# Reading a minibinder interface, one change at a time

## The starting design

We start with an 88-residue minibinder that lays three helices against its target, a precorrin-2 dehydrogenase/sirohydrochlorin ferrochelatase family protein from Absicoccus, or possibly one domain of it. All the structures we will see are computer models, and the binding outcomes are predictions drawn from them rather than measurements.

Target sequence: MSYFPVMIDLEKKHVLIIGGQKTALRKANQMKQFGADIHIISESICEELRFDSHQIRSVQPSDITPQYDLIIAATNQKKVNAKIAQLCQKQRILVNVVDDPALCTFIFPAIVKQDDVIIGISSSGNSPLLTQWIKKQIQTVLPHSLGKINAAMGTYRRQIIQSVKDPARRKQLLQDKLNEWIREAKDD

Starting binder sequence: MKSSKKKNKGKSPATRKKIDYLERRLRALYEISDAIDIEYGPDDEMEMYNKEHGYIPPEQKAADEILEIIRAEMKILWDQLDKLNASN

The two are predicted to dock like this:
């Protein structure tokens, strides 16, 4: 099974999560960090999920509709999760199924995030330990200020576009500034 | 959690202050819980590996214990808030 890496804009996207415990909470929090609108349907929810839009009841097949951009099946009942996945597949809704990667049409990768700098990591299910090793290597190598450097480069680029017209000179100035800031971050 | 002027309609100033206090505490606890989950929570592939091998990394186990303490406190605060919002 191969996962094609994409960055999805979750701002104002509607996500249904079916389930109300630790795994549902973690996925809700991760997606809200990226701006998603979360709705929970579950017979019970942990206290943290009371901040989210929710309905305390069992899921019904009629809940699975294209109004949701993404659906997460996070119940502890495999048959319920499989039915949710089947309904999503019929309606071409991307679905994540807890504990059943064969039914998933998207997954939550390992993530390194510094503000707007995002790195997603997967080994396609072959070696989660290798994926964690890679994440740690990246976190060790990258300066802690990378997110700030990225934002500052955005500001500097806008200034350079206004004041320097030659594309080759723009590139050199941007490269020199990036090298300077990376070097300074490593000296800290 | 959103504050609503309509939810506070008809409540005494003391009750409104208590509601505001409880909402602020709940928000603070949620933000701590969220930060812990972001730092220590597994991705999908690692979660599947942990379950297959009956393994919980020590730092995740410690984080989970802290999260249970936070959740217990949040329940107490939600119960108090539910009573105040239901009364008139």
């Amino acid at each position: 099974m191969s996962y094609f890496p994409v960055m999805i804009d979750l701002e104002k996207k509607h996500v249904l999560i079916i389930g109300g415990q630790k795994t549902a909470l973690r996925k809700a929090n991760q997606m809200k960090q990226f701006g998603a609108d979360i709705h929970i349907i579950s017979e019970s929810i942990c206290e943290e999920l009371r901040f989210d839009s929710h309905q305390i009841r069992s899921v019904q097949p009629s809940d699975i509709t294209p109004q949701y951009d993404l659906i997460i099946a996070a119940t502890n009942q495999k048959k319920v999760n499989a039915k949710i996945a089947q309904l999503c597949q019929k309606q071409r809704i991307l679905v994540n199924v807890v504990d059943d990667p064969a039914l998933c049409t998207f997954i939550f990768p390992a993530i390194v995030k510094q503000d707007d700098v995002i790195i997603g990591i997967s080994s396609s299910g072959n070696s989660p330990l290798l994926t964690q090793w890679i994440k740690k290597q990246i976190q060790t190598v990258l300066p802690h200020s990378l997110g700030k450097i990225n934002a500052a480069m955005g500001t500097y680029r806008r200034q350079i576009i206004q004041s320097v017209k030659d594309p080759a000179r723009r590139k050199q100035l941007l490269q020199d500034k990036l090298n300077e800031w990376i070097r300074e971050a490593k000296d800290d | 959690m959103k504050s609503s002027k309509k939810k506070n309609k008809g409540k005494s100033p003391a009750t409104r202050k208590k509601i505001d206090y409880l909402e602020r505490r709940l928000r603070a606890l949620y933000e701590i819980s969220d930060a812990i989950d972001i730092e220590y929570g597994p991705d999908d592939e690692m979660e599947m590996y942990n379950k297959e091998h009956g393994y919980i990394p020590p730092e995740q186990k410690a984080a989970d214990e802290i999260l249970e303490i936070i959740r217990a406190e949040m329940k107490i605060l939600w119960d108090q808030l539910d009573k105040l919002n239901a009364s008139n």

The binder's helices 2 and 4 gather around the target's Glu48 and Phe51, with helix 2 also reaching Asn29. Helix 3 lies against a second patch, running from the target's Asp99 and Pro101 to Pro128 and Gln132. In each round we change the binder and compare it with the baseline, the best design so far.

## Round 1: Asp34→Phe/Asp37→Asn

Two acids leave helix 2, and the design is predicted to bind better. Asp34 rested against the target's Asn29; the phenylalanine keeps that contact and extends to Gln33. Position 37 only grazes the target either way. Broader packing or the loss of negative charge could be helping, but we cannot separate the changes. Both enter the baseline.

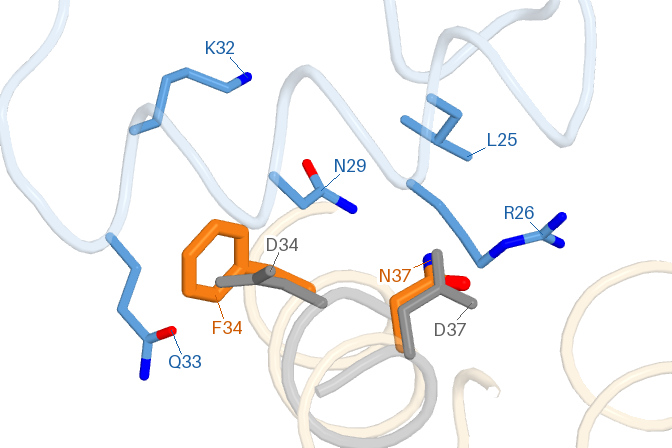
Asp34→Phe/Asp37→Asn near the target's Arg26, Asn29 and Gln33, with old side chains gray, new ones orange and target residues blue. Dashes in these pictures mark polar contacts in a single prediction; the text counts only contacts that most of the models share.

## Round 2: Ser33→Tyr

With tyrosine here on helix 2, predicted binding is far worse. Serine makes a hydrogen bond to the target's Glu48, and tyrosine keeps one while adding packing. Elsewhere, though, salt bridges to the target's Arg26 and Lys135 disappear. Perhaps fitting the ring shifts the binder. We keep serine.

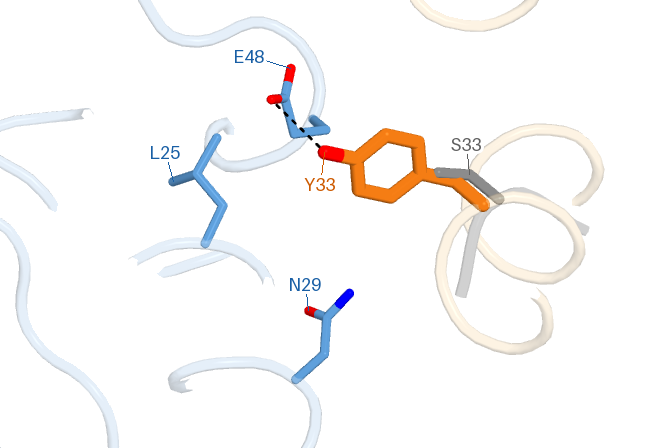
Ser33→Tyr beside the target's Leu25, Asn29 and Glu48.

## Round 3: Phe34→Arg

This change leaves predicted binding about the same. Arginine still lies against the target's Asn29, but gives up Gln33 and brings a positive charge near Lys32. Apparently the ring is dispensable, though with nothing gained, Phe34 stays.

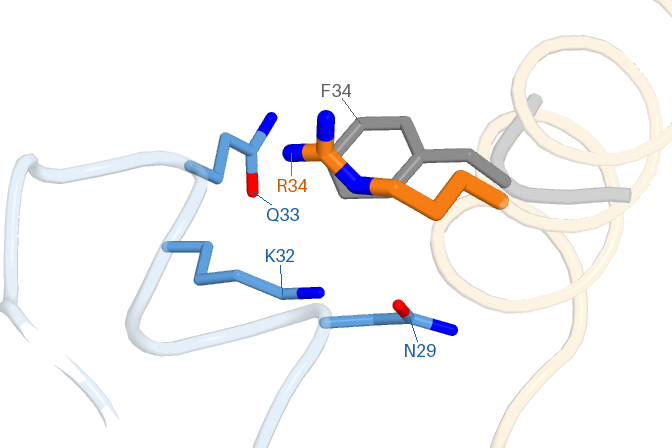
Phe34→Arg with the target's Asn29, Lys32 and Gln33.

## Round 4: Tyr30→Leu/Glu47→Asp

Together these make no real difference to the prediction. Leucine forfeits tyrosine's hydrogen bond to the target's Lys32 but still covers Glu48 and Phe51. On helix 3, the shorter acid keeps the salt bridge to the target's Arg26, although it sits near the negative Asp99. The surviving packing and bridge may be what matters. Neither change is retained.

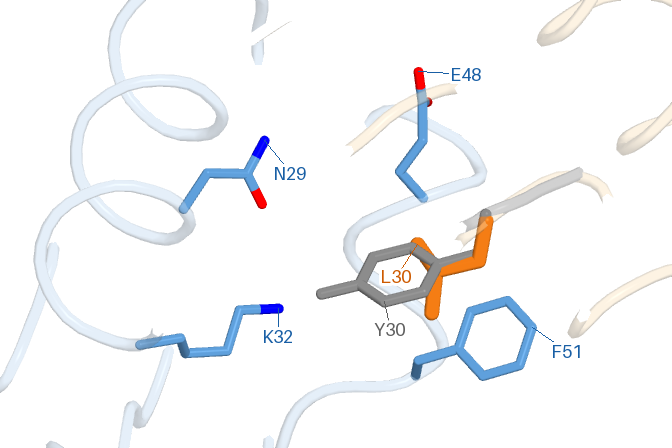
Tyr30→Leu among the target's Lys32, Glu48 and Phe51.

## Round 5: Met74→Lys

The lysine variant is predicted to bind far worse. From helix 4, methionine nestles against the target's Glu47, Glu48 and Phe51. Lysine forms a salt bridge with Glu47 but lets go of the other two, and the binder's Leu26 and Arg27 lose Phe51 as well. An ion pair seems a poor trade for this nonpolar cluster, so methionine remains.

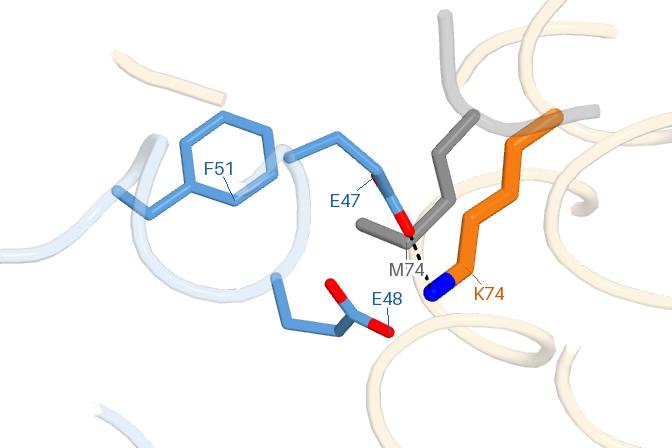
Met74→Lys facing the target's Glu47, Glu48 and Phe51.

## Round 6: Phe34→His/Met46→Gln

Here the model points to worse binding. Histidine gains a hydrogen bond to the target's Asn29 and loses Gln33. On helix 3, methionine spanned the target's Pro128, Leu129 and Gln132, whereas glutamine reaches only Gln132. Since position 34 tolerated arginine, the lost hydrophobic packing at 46 is the likelier cause, but the pair cannot prove it. We drop both.

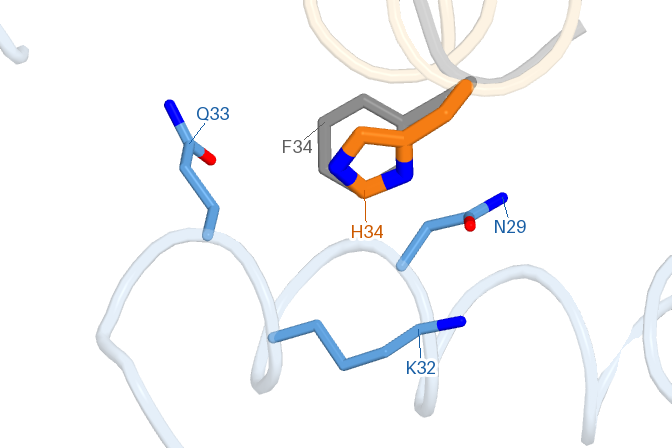
Phe34→His next to the target's Asn29, Lys32 and Gln33.

## Round 7: Lys75→Gln

Predicted binding holds steady. Both side chains lean from helix 4 onto the target's Glu47, and the lysine had no salt bridge to lose, which may explain why its charge is expendable. The baseline is unchanged.

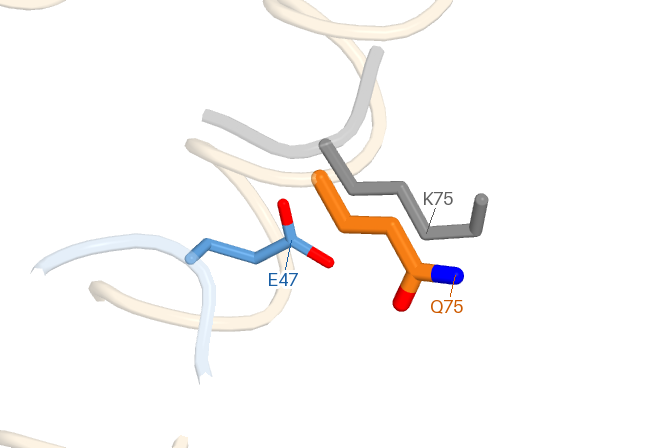
Lys75→Gln alongside the target's Glu47.

## Round 8: Phe34→Gln/Lys75→Phe

This pair is predicted to bind about as well as the baseline. Glutamine stays on the target's Asn29 and hydrogen-bonds to its backbone, while losing Gln33. Phenylalanine takes over the contact with the target's Glu47. Both positions look permissive, and we carry neither change forward.

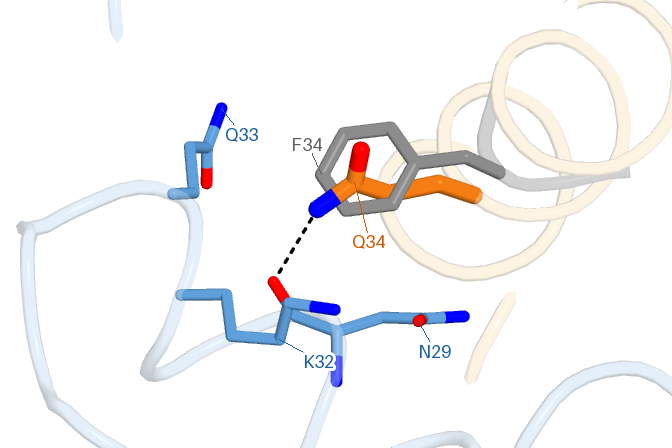
Phe34→Gln near the target's Asn29, Lys32 and Gln33.

## Round 9: Leu26→Glu/Glu45→Lys

The prediction is far worse binding, and the model cannot place the binder reliably, so we have no new contacts to read. In the baseline, Leu26 on helix 2 touches the target's Phe51, while Glu45 on helix 3 meets Pro128 and the backbone of Gly125. A charge beside that phenyl ring could be costly, as could reversing the charge at 45. Both are discarded.

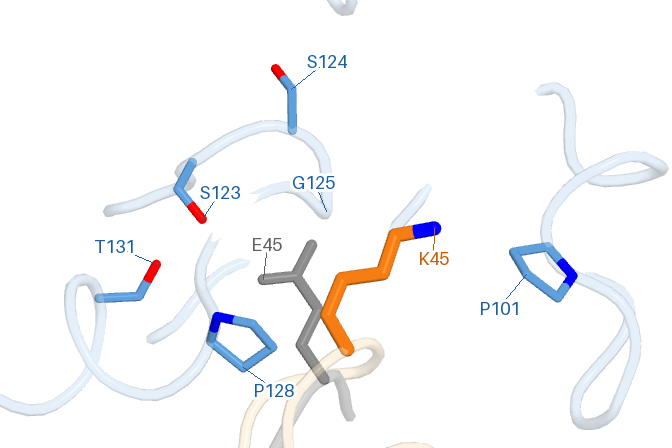
Glu45→Lys with the target's Ser123, Ser124, Gly125 and Pro128.

## Round 10: Arg27→Glu/Ser33→His

With these helix 2 changes, the design is expected to bind worse. Arginine lay against the target's Phe51, which glutamate hardly reaches, and the binder's Leu26 slips off it too. Histidine, like tyrosine earlier, both hydrogen-bonds to and presses on the target's Glu48. Thinner cover on Phe51 or bulk at 33 could be responsible. We keep the baseline.

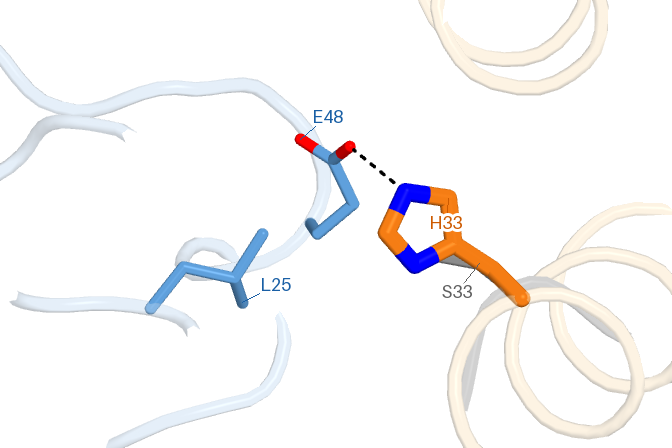
Ser33→His beside the target's Leu25 and Glu48.

## Round 11: Glu45→Arg

This charge reversal barely moves predicted binding. The hydrogen bond to the backbone of the target's Gly125 goes, but arginine lies along Pro101, Gly125 and Pro128, which may compensate. So a positive charge here can be tolerated, and suspicion for round 9 shifts toward Leu26→Glu, although lysine itself is untested alone. Glu45 stays.

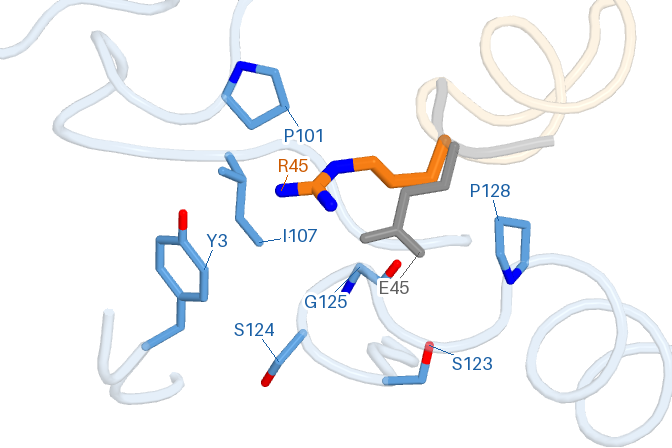
Glu45→Arg among the target's Pro101, Gly125 and Pro128.

## Round 12: Tyr49→Phe

Removing this hydroxyl from helix 3 has essentially no predicted effect. Either ring sits on the target's Pro128 and Leu129, suggesting that the nonpolar surface does the work. We leave tyrosine in place.

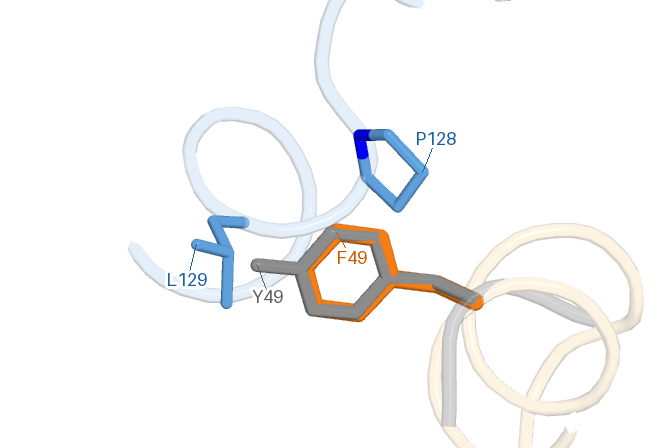
Tyr49→Phe against the target's Pro128 and Leu129.

## Round 13: Met48→Trp

Tryptophan on helix 3 is predicted to bind better. Methionine touched the target's Asp99 and Pro101; the indole keeps Pro101 and exchanges Asp99 for Ile107. A broad ring probably suits those nonpolar neighbors better than a thin, flexible chain does. This change comes alone, so it earns the credit and joins the baseline.

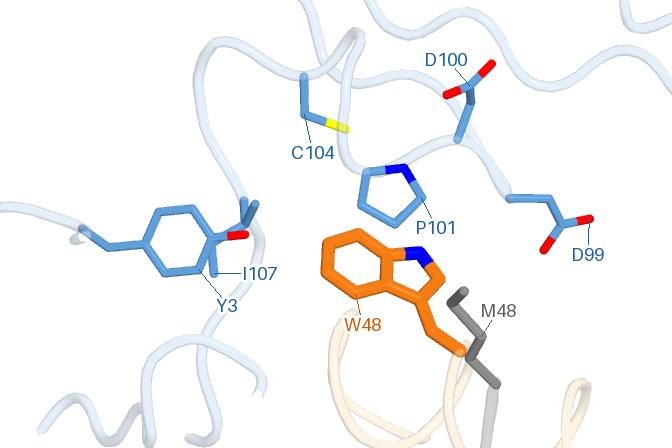
Met48→Trp near the target's Asp99, Pro101 and Ile107.

## Round 14: Met46→Pro

Against the updated baseline, predicted binding is worse. Methionine reaches the target's Pro128 and Gln132, and proline retains only Gln132. Proline may also strain the helix, but glutamine lost Pro128 too in round 6, which suggests this site needs nonpolar reach. We keep methionine.

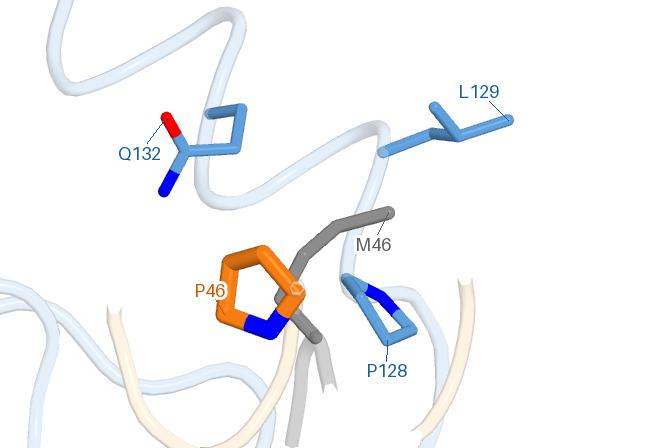
Met46→Pro with the target's Pro128, Leu129 and Gln132.

## Round 15: Glu45→Arg/Lys75→Arg

The two arginines give a design predicted to bind worse. In this baseline, Glu45 touches the target's Ile107 and hydrogen-bonds to Ser122 and the backbone of Ser124 and Gly125. Arginine abandons all that and rests on Pro128, while Arg75 adds a salt bridge to the target's Glu47.

Why does this differ from round 11? Glutamate may have more to lose with Trp48 present, but Arg75 could also contribute. Neither change is kept.

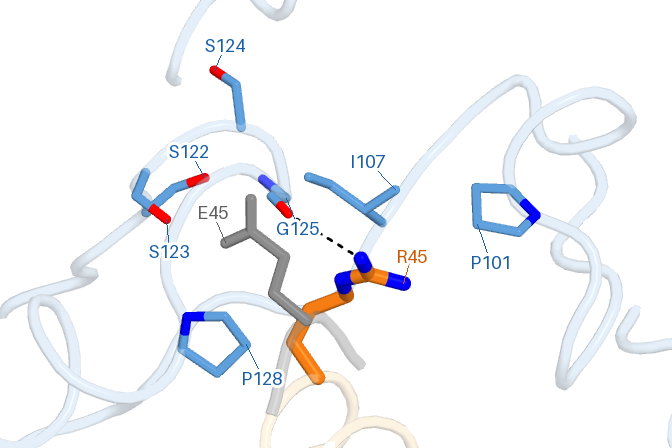
Glu45→Arg by the target's Ser122, Ser124, Gly125 and Pro128.

## Round 16: Glu45→Asp/Arg71→Phe

This combination is predicted to bind far worse. Aspartate still hydrogen-bonds to the target's Ser122 and the adjoining backbone, but no longer reaches Ile107. On helix 4, Arg71 lay across the target's Cys46, Glu47 and Glu48, forming a salt bridge with the last; phenylalanine merely touches Glu48. Losing that charge pairing is a plausible cause, though the shorter acid may share the blame. The baseline stands.

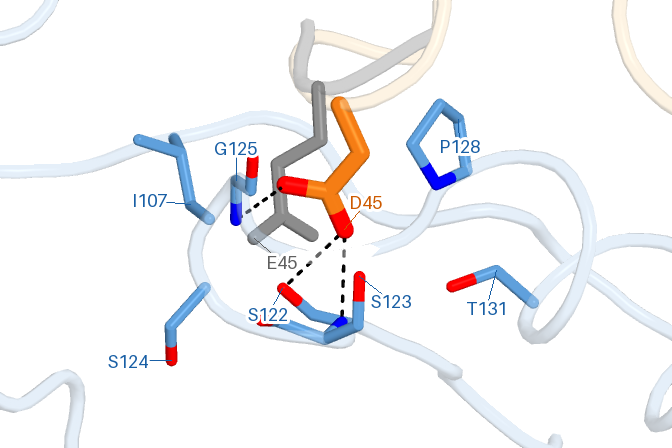
Glu45→Asp with the target's Ile107, Ser122, Ser123 and Gly125.

## What the target wants

The best design comes from round 13 and carries Asp34→Phe/Asp37→Asn/Met48→Trp. It is predicted to bind far better than the start, with a confidently modeled interface.

Final binder sequence: MKSSKKKNKGKSPATRKKIDYLERRLRALYEISFAINIEYGPDDEMEWYNKEHGYIPPEQKAADEILEIIRAEMKILWDQLDKLNASN

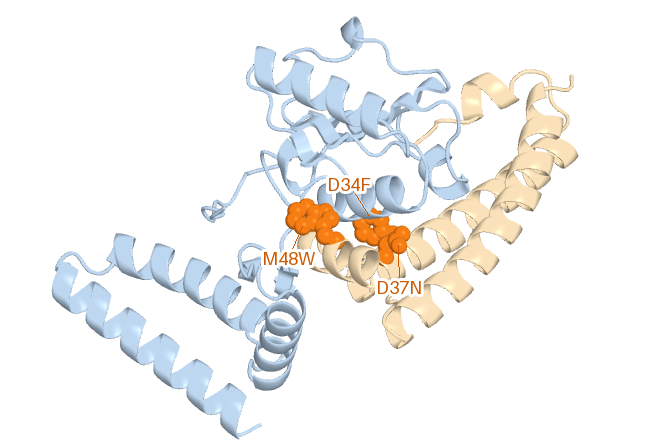
The final complex, with the target pale blue, the binder pale orange and the side chains that differ from the start as orange spheres.

The predictions favor nonpolar packing on both patches. Around the target's Phe51, that means keeping the binder's Met74 and, less certainly, Leu26 and Arg27. On helix 3, they favor tryptophan at 48 against the target's Pro101 and Ile107, a long nonpolar side chain at 46 reaching Pro128, and either tyrosine or phenylalanine at 49.

Among the binder's polar residues, they support a small Ser33 and, from paired changes only, Arg71, both facing the target's Glu48, plus Glu45 at the loop beginning with the target's Ser122. The binder's Asp44 and Trp78 also sit firmly in the interface, but remain untested. Positions 34 and 75 accept varied side chains, and the pair at 34 and 37 fares better without its acids.

The predictions argue against bulk at 33, proline at 46 and new charges in the cluster around the target's Phe51, even when the replacement gains a salt bridge.